An exposed β-strand edge poses a double chemical problem. Its backbone offers hydrogen bonds that a partner must line up with, while the side chains beside it mix greasy surfaces with polar groups that are costly to take out of water. The site here, on an Ig-like domain-containing protein from Escherichia, presented that problem to a 72-residue minibinder.

The target sequence: LNQNVTFIPDVSTAKIADLVVIKDGSVADGSTANTLRVKVTDAFGNALAGQTVSVSADNGAAVAATVITGPDGAAIITVTSQTAGASTVTASISNSTLSQNVTFIADVSTAKIADLVVIKDGSVADGAMANTLRVKVTDAFGNALAGQTVSVSADNGAAVAATVITGPDGAAIITVTSQTAGAS

The starting binder: DSSSSSEDQAALKIVDNNEAIYQFKNGLMTLASQEGGKLHIKIYTGRESRRIARQELRELQRRARRRRRRSN

In silico complex, binder last:
């Protein structure tokens, strides 16, 4: 006596079994993707093909609103952003939800000086003229770029550091001093 | 009371394909630029800083006009 028993996965118990980051640290250029893989199973761990998974992301990252699982119960989630920093990607099906963080980095290849402001003027007690400027460095999308070297020069014998390096907010301070008021 | 001074907050900012920023305050003229991917700030502290800035501005405006005409 022989019996062929075919077990069909139970879609009524669908859950997100796994959400794994495959690619991380992509540039926040709006086109280079981070990726995740979502896996959907039934309560017994059987892969569920053809399942619609709802997807969302925060911090301005873009995802398709849904992905559909393939024959192995998995689907790829593609994430892009123009905002550097962490984005939380949330996948859900029925009452099952998992989240993962991906990180986008600012694009040093598009570094630019986004702002330069005089924030202090005046003289110091020894008669030298001193001014303080704040420089802001960002990528093309306005993401702050830390650790960027900015070279600085001045005329008429004014003293400046030859370089400044931006801090975590993308900013650096430049102090300009002169030995005489407005003259060399 | 005095209202905010437009001279203290007036900054001439010129942004073109060279990413140049010019600012004039308290006798300082500054030029922020990118040259070959390097970020640079040049500070003009002399009495001629306004004249130099005007010359640089006119040259940038001339180059911007020529680019517009070539692309049209």
């Amino acid at each position: 006596l022989n019996q062929n028993v075919t077990f069909i996965p139970d879609v009524s118990t669908a859950k997100i079994a796994d959400l794994v980051v495959i690619k991380d640290g992509s540039v926040a250029d709006g086109s280079t993707a981070n990726t995740l893989r979502v896996k959907v199973t039934d309560a017994f761990g059987n892969a569920l093909a053809g399942q619609t998974v709802s997807v969302s992301a925060d911090n301005g990252a873009a995802v398709a609103a849904t992905v559909i699982t393939g024959p192995d119960g998995a689907a790829i989630i593609t994430v892009t952003s123009q905002t550097a920093g962490a984005s939380t990607v949330t996948a859900s099906i029925s009452n099952s939800t998992l989240s993962q963080n991906v990180t986008f980095i600012a694009d040093v290849s598009t570094a630019k000086i986004a702002d330069l402001v005089v924030i202090k003027d005046g003289s110091v007690a020894d008669g030298a003229m001193a001014n303080t400027l704040r420089v802001k460095v960002t990528d093309a999308f306005g993401n702050a770029l830390a650790g960027q070297t900015v070279s600085v020069s001045a005329d008429n014998g004014a003293a400046v550091a030859a370089t400044v390096i931006t801090g975590p907010d993308g900013a650096a301070i430049i102090t300009v001093t002169s030995q005489t008021a407005g003259a060399s | 009371d005095s209202s905010s001074s437009s001279e203290d907050q007036a900054a001439l900012k010129i942004v073109d394909n060279n990413e140049a920023i010019y600012q004039f305050k308290n006798g300082l003229m500054t030029l922020a630029s990118q040259e070959g991917g390097k970020l640079h700030i040049k500070i003009y502290t002399g009495r001629e800083s306004r004249r130099i800035a005007r010359q640089e501005l006119r040259e940038l405006q001339r180059r911007a006009r020529r680019r517009r005409r070539r692309s049209n």

All structures and binding effects described here were computed, and none was measured. Residues numbered above 100 belong to the target, and all others to the binder.

In the starting model, the binder's fourth strand paired with the target's backbone at Ser151, Ser153 and Asp155, while its second and third strands lay over Ile113, Leu116 and Val118. Each candidate was compared with the parent sequence, the best design up to that point.

The first candidate was Lys13→Met + Ala32→Lys. Lys13 had no lasting contact with the target, while Ala32 rested against Ile113. The result was expected to be a much weaker binder, and no reliable complex emerged. A long, charged side chain may fit poorly beside Ile113, though the two mutations could not be separated.

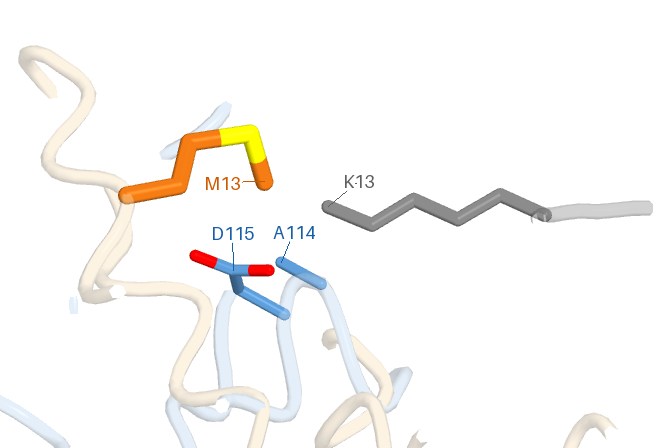
Lys13→Met, overlaid on the parent's pose near target Ala114 and Asp115, with the old side chain gray, the new one orange and target residues blue. In every panel, a dashed line is a polar contact in that particular model; the text counts only contacts that most of the models share.

Next came Leu28→Met + Gln34→Arg + Thr45→Met. Leu28 had leaned on Asn131 and Gln34 on Lys112, while Thr45 hydrogen-bonded to Asp155. This candidate was expected to be a stronger binder and became the parent sequence. Met28 now also reached Leu133 and Val176, Arg34 bonded to the backbone of Ala111, and Met45 kept the backbone bond to Asp155. Wider nonpolar coverage may have outweighed the loss of some polar contacts.

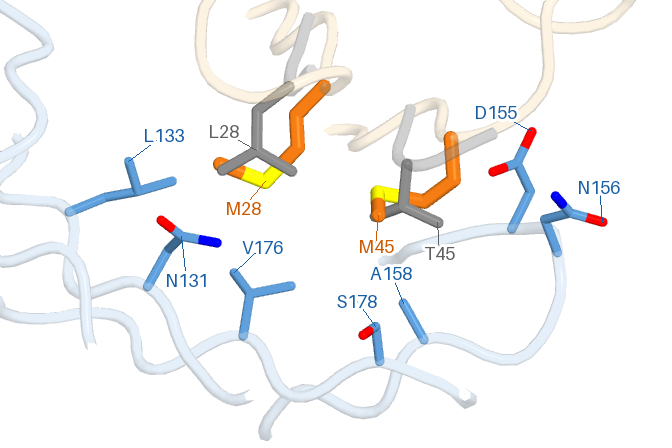
Thr45→Met and Leu28→Met, with target Asn131, Leu133, Asp155, Ala158 and Val176.

Lys13→Arg + Asn26→Arg + Tyr44→Arg altered the uninvolved Lys13, an asparagine bonded to Asp121 and Asn131, and a tyrosine lying against Asp155. A weaker binder was expected. Arg44 formed a salt bridge with Asp155, but Arg26 only grazed Asp121, and Arg13 only brushed Ala114 and Asp115. An exposed ion pair may have been poor compensation for the asparagine's hydrogen bonds.

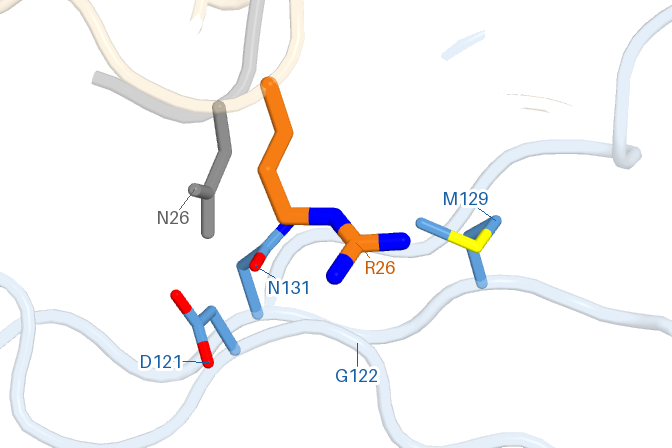
Asn26→Arg, with target Asp121 and Asn131.

In Arg34→Lys + Leu39→Phe, the arginine had been bonded to Ala111's backbone, and the leucine sat among Ala111, Lys112, Ile113, Val137 and Val150. Expected binding was essentially unchanged, so the parent stayed. Lys34 made the same bond and Phe39 met the same neighbors, suggesting that this patch had room for an aromatic ring.

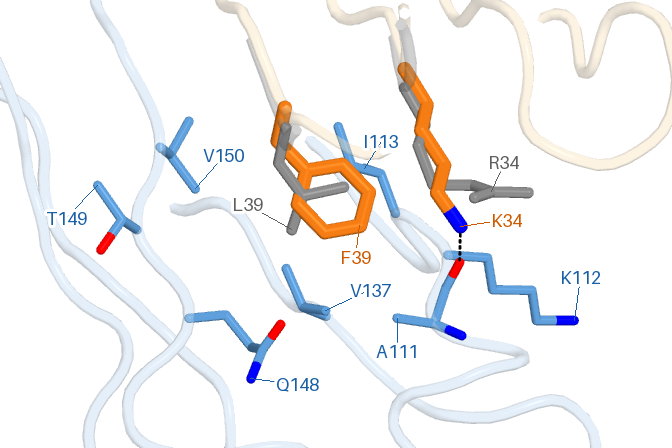
Leu39→Phe and Arg34→Lys, with target Ala111, Lys112, Ile113, Val137 and Val150.

Lys13→Leu + Ala32→Trp revisited the free lysine and the alanine beside Ile113. The pair was expected to make a weaker binder. Leu13 found no partner, and Trp32, for all its bulk, gained none beyond Ile113. Elsewhere, Asn26 lost its bond to Asn131 and Met28 left Val176, so the ring may have nudged the sheet out of place.

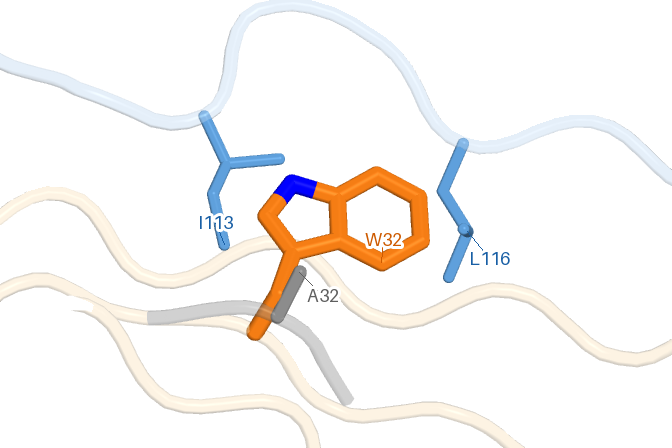
Ala32→Trp, with target Ile113 and Leu116.

Tyr44→Phe + Gly46→Ser changed the end of the pairing strand and the following loop, where Tyr44 lay against Asp155 and Gly46 skimmed Asn156. This was expected to be a much stronger binder, and it took over as the parent sequence. Phe44 hardly met Asp155, but Ser46 bonded to it through the backbone and settled against Asn156. Leu39 and His40 also regained hydrogen bonds to Ser151. Replacing a flexible glycine may have steadied the loop, although neither mutation was tried alone.

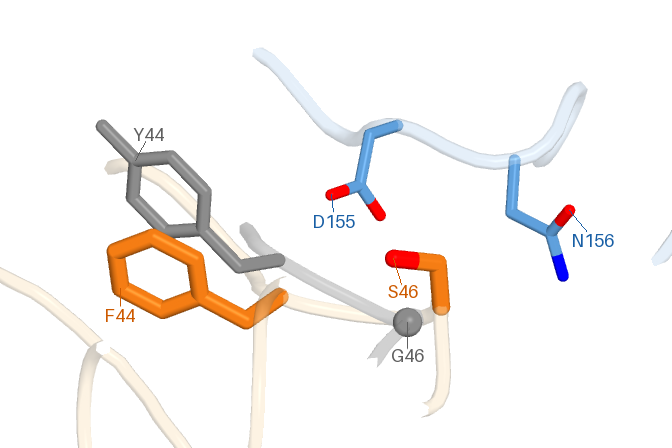
Gly46→Ser and Tyr44→Phe, with target Asp155 and Asn156.

Leu39→His + Ile43→Lys replaced two residues on the pairing strand, one in the patch around Val137 and Val150, the other against Ala154 and Val176. The expectation was a far weaker binder, with no dependable bound structure. Burying polar or charged groups against these nonpolar surfaces was probably too costly.

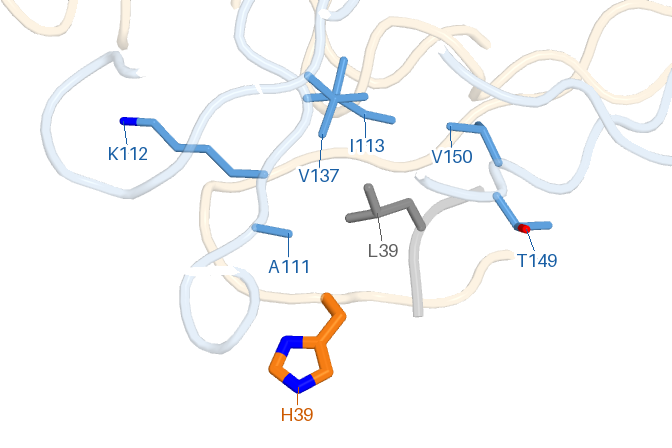
Leu39→His, overlaid on the parent's pose, with target Ile113, Val137 and Val150.

Before Met28→Ile + His40→Glu, the methionine touched Val118 and Asn131, and the histidine hydrogen-bonded to Ser151 and Ser153 while resting on Val152. The candidate was expected to bind much more weakly. Ile28 kept only Asn131, and Glu40 made just glancing contacts. The carboxylate apparently could not replace a ring able to both donate and accept hydrogen bonds.

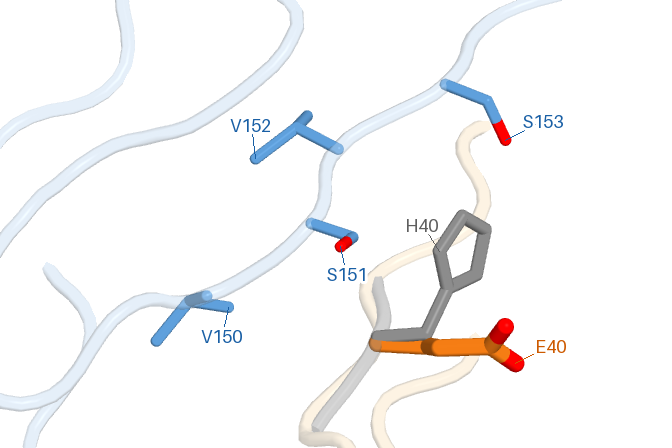
His40→Glu, with target Ser151, Val152 and Ser153.

Leu39→Ala + Ile41→Ala changed the leucine near Val137 and an isoleucine nestled among Ile113, Leu116, Val135 and Val150. A much weaker binder was the expected result. Both alanines kept their backbone pairing, but Ala39 reached only Ile113 and Val150, and Ala41 lost its side-chain contacts. Strand pairing seemed insufficient without nonpolar bulk beside it.

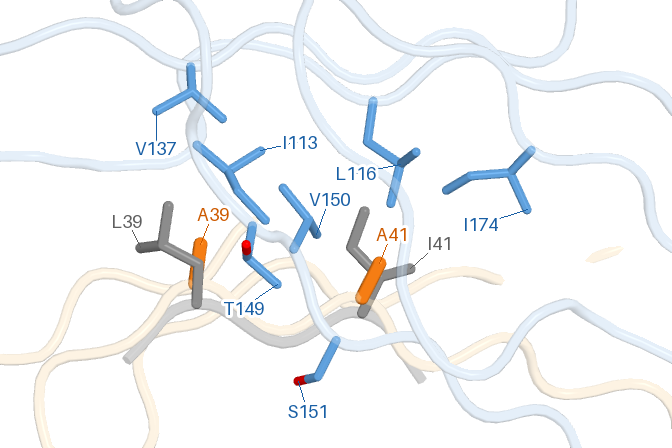
Ile41→Ala and Leu39→Ala, with target Ile113, Leu116, Val137 and Val150.

Ser33→Glu + Ile41→Val combined a serine at the fringe of Ile113 with that same enclosed isoleucine. It too was expected to be a far weaker binder. Glu33 stayed peripheral, while Val41 touched Ile174 instead of the isoleucine's former partners. Being one carbon shorter may have left the hollow underfilled.

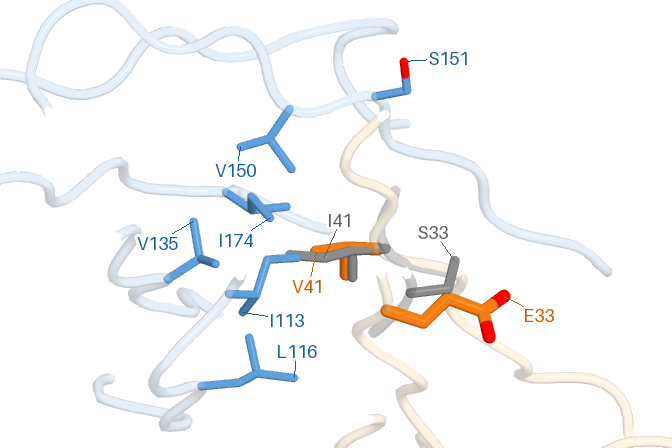
Ile41→Val and Ser33→Glu, with target Ile113, Leu116, Val135, Val150 and Ile174.

With Leu39→Met + His40→Lys, the leucine in the Val137 patch and the histidine bonded to Ser151 and Ser153 changed together. Predicted binding fell sharply. Met39 retained the leucine's nonpolar neighbors, whereas Lys40 lost the histidine's hydrogen bonds, making position 40 the likelier cause.

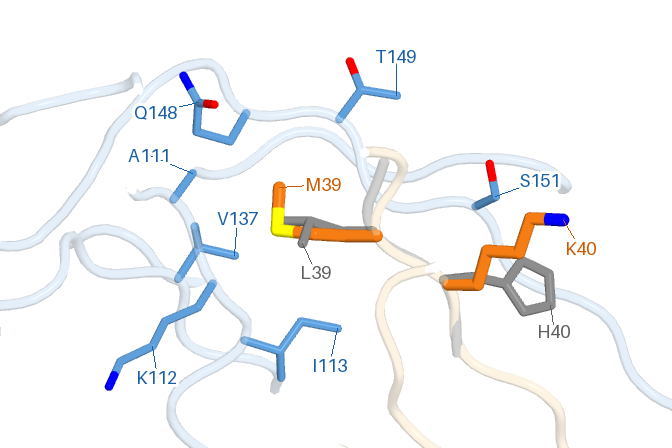
Leu39→Met and His40→Lys, with target Ile113, Val137 and Ser151.

Lys25→Val + Arg34→Gln + Ile43→Leu followed. In this parent, Lys25 only skirted Val117 and Val118, Arg34 had little contact with Ala111 and Lys112, and Ile43 lay on Ala154 and Val176. The trio was expected to be a much weaker binder. Yet Val25 met Val118, Gln34 remained marginal and Leu43 kept the isoleucine's partners. His40 and Met28 lost some contacts, but the mutated residues offered no clear explanation.

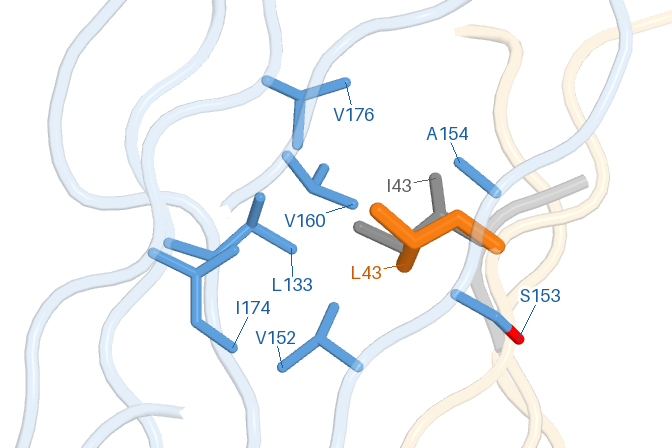
Ile43→Leu, with target Ala154 and Val176.

Ile41→Leu + Ser49→Leu replaced the isoleucine in the Val135 hollow and a helix serine bonded to Asp155. Here a far weaker binder was expected. Leu41 kept its backbone pairing but leaned only on Leu116, and Leu49 touched Asp155 without bonding to it. The hollow may need isoleucine's particular branching, though the lost polar bond could also have mattered.

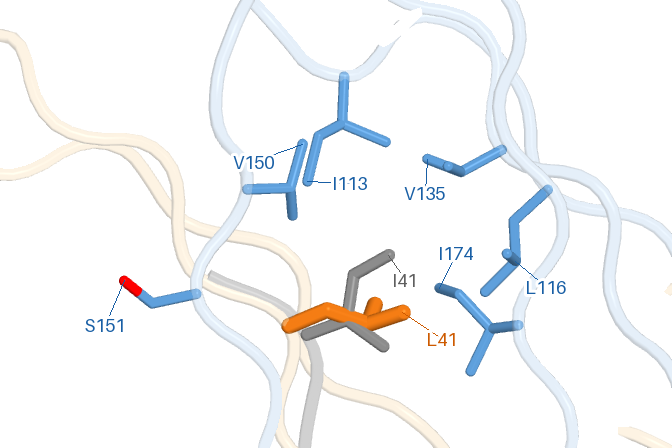
Ile41→Leu, with target Ile113, Leu116, Val135 and Val150.

Gln23→Trp + Leu39→Val + Ser46→Phe involved a glutamine bonded to Leu116's backbone, the leucine by Val137 and the loop serine at Asp155 and Asn156. The candidate was expected to be a much weaker binder and yielded no trustworthy complex. Large rings at polar contacts and a shorter side chain at position 39 were all plausible causes.

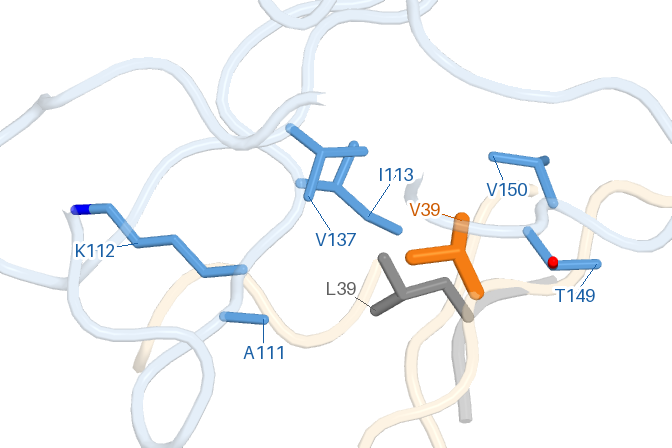
Leu39→Val, overlaid on the parent's pose, with target Ile113, Val137 and Val150.

His40→Tyr + Ser46→Val changed the histidine spanning Ser151 and Ser153 and the serine beside Asp155 and Asn156. Once more, the expectation was a much weaker binder. Tyr40 touched Ser151 without the histidine's hydrogen bonds, and Val46 had no persistent contact. Losing polar anchors at both ends of the strand probably loosened it.

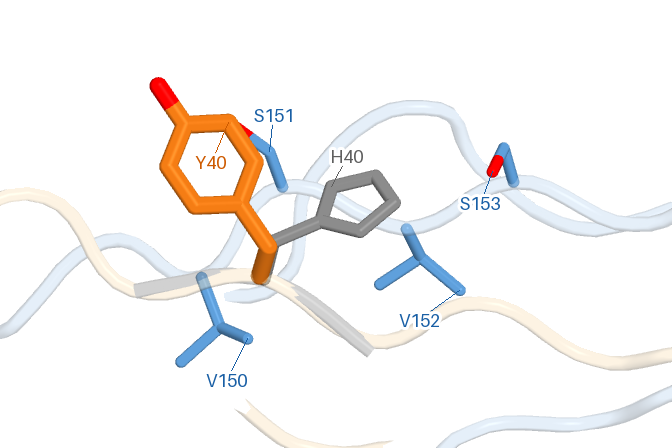
His40→Tyr, with target Ser151, Val152 and Ser153.

The best design overall was therefore the sixth candidate, carrying Leu28→Met + Gln34→Arg + Tyr44→Phe + Thr45→Met + Gly46→Ser. It had a confidently modelled interface and was expected to be a much stronger binder than the starting design.

The final sequence: DSSSSSEDQAALKIVDNNEAIYQFKNGMMTLASREGGKLHIKIFMSRESRRIARQELRELQRRARRRRRRSN

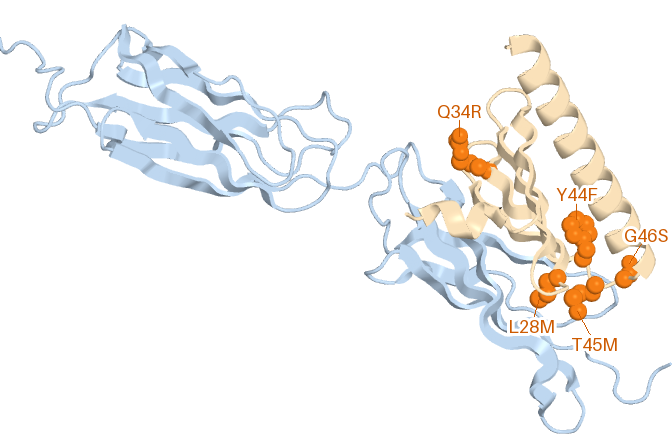
The final complex, with the target pale blue, the binder pale orange and the side chains that differ from the start as orange spheres.

For this target, the predictions favored a binder strand paired with Ser151, Ser153 and Asp155 and backed by well-fitted nonpolar side chains. That meant a large hydrophobic residue at binder position 39, either leucine or phenylalanine, and isoleucine at 41 and 43. Between them, histidine at 40 supplied hydrogen bonds that glutamate, lysine and tyrosine did not.

Around that core, the favored design had methionines at 28 and 45 over Val118 and Val176 respectively, a small residue at 32, glutamine at 23, and serines at 46 and 49 bonding to Asp155. Because mutations always came in groups, these individual preferences remain inferences. The predictions argued against putting charge on the nonpolar patches, shrinking 39 or 41, crowding 32 or 46, and assuming that isoleucine, leucine and valine are interchangeable.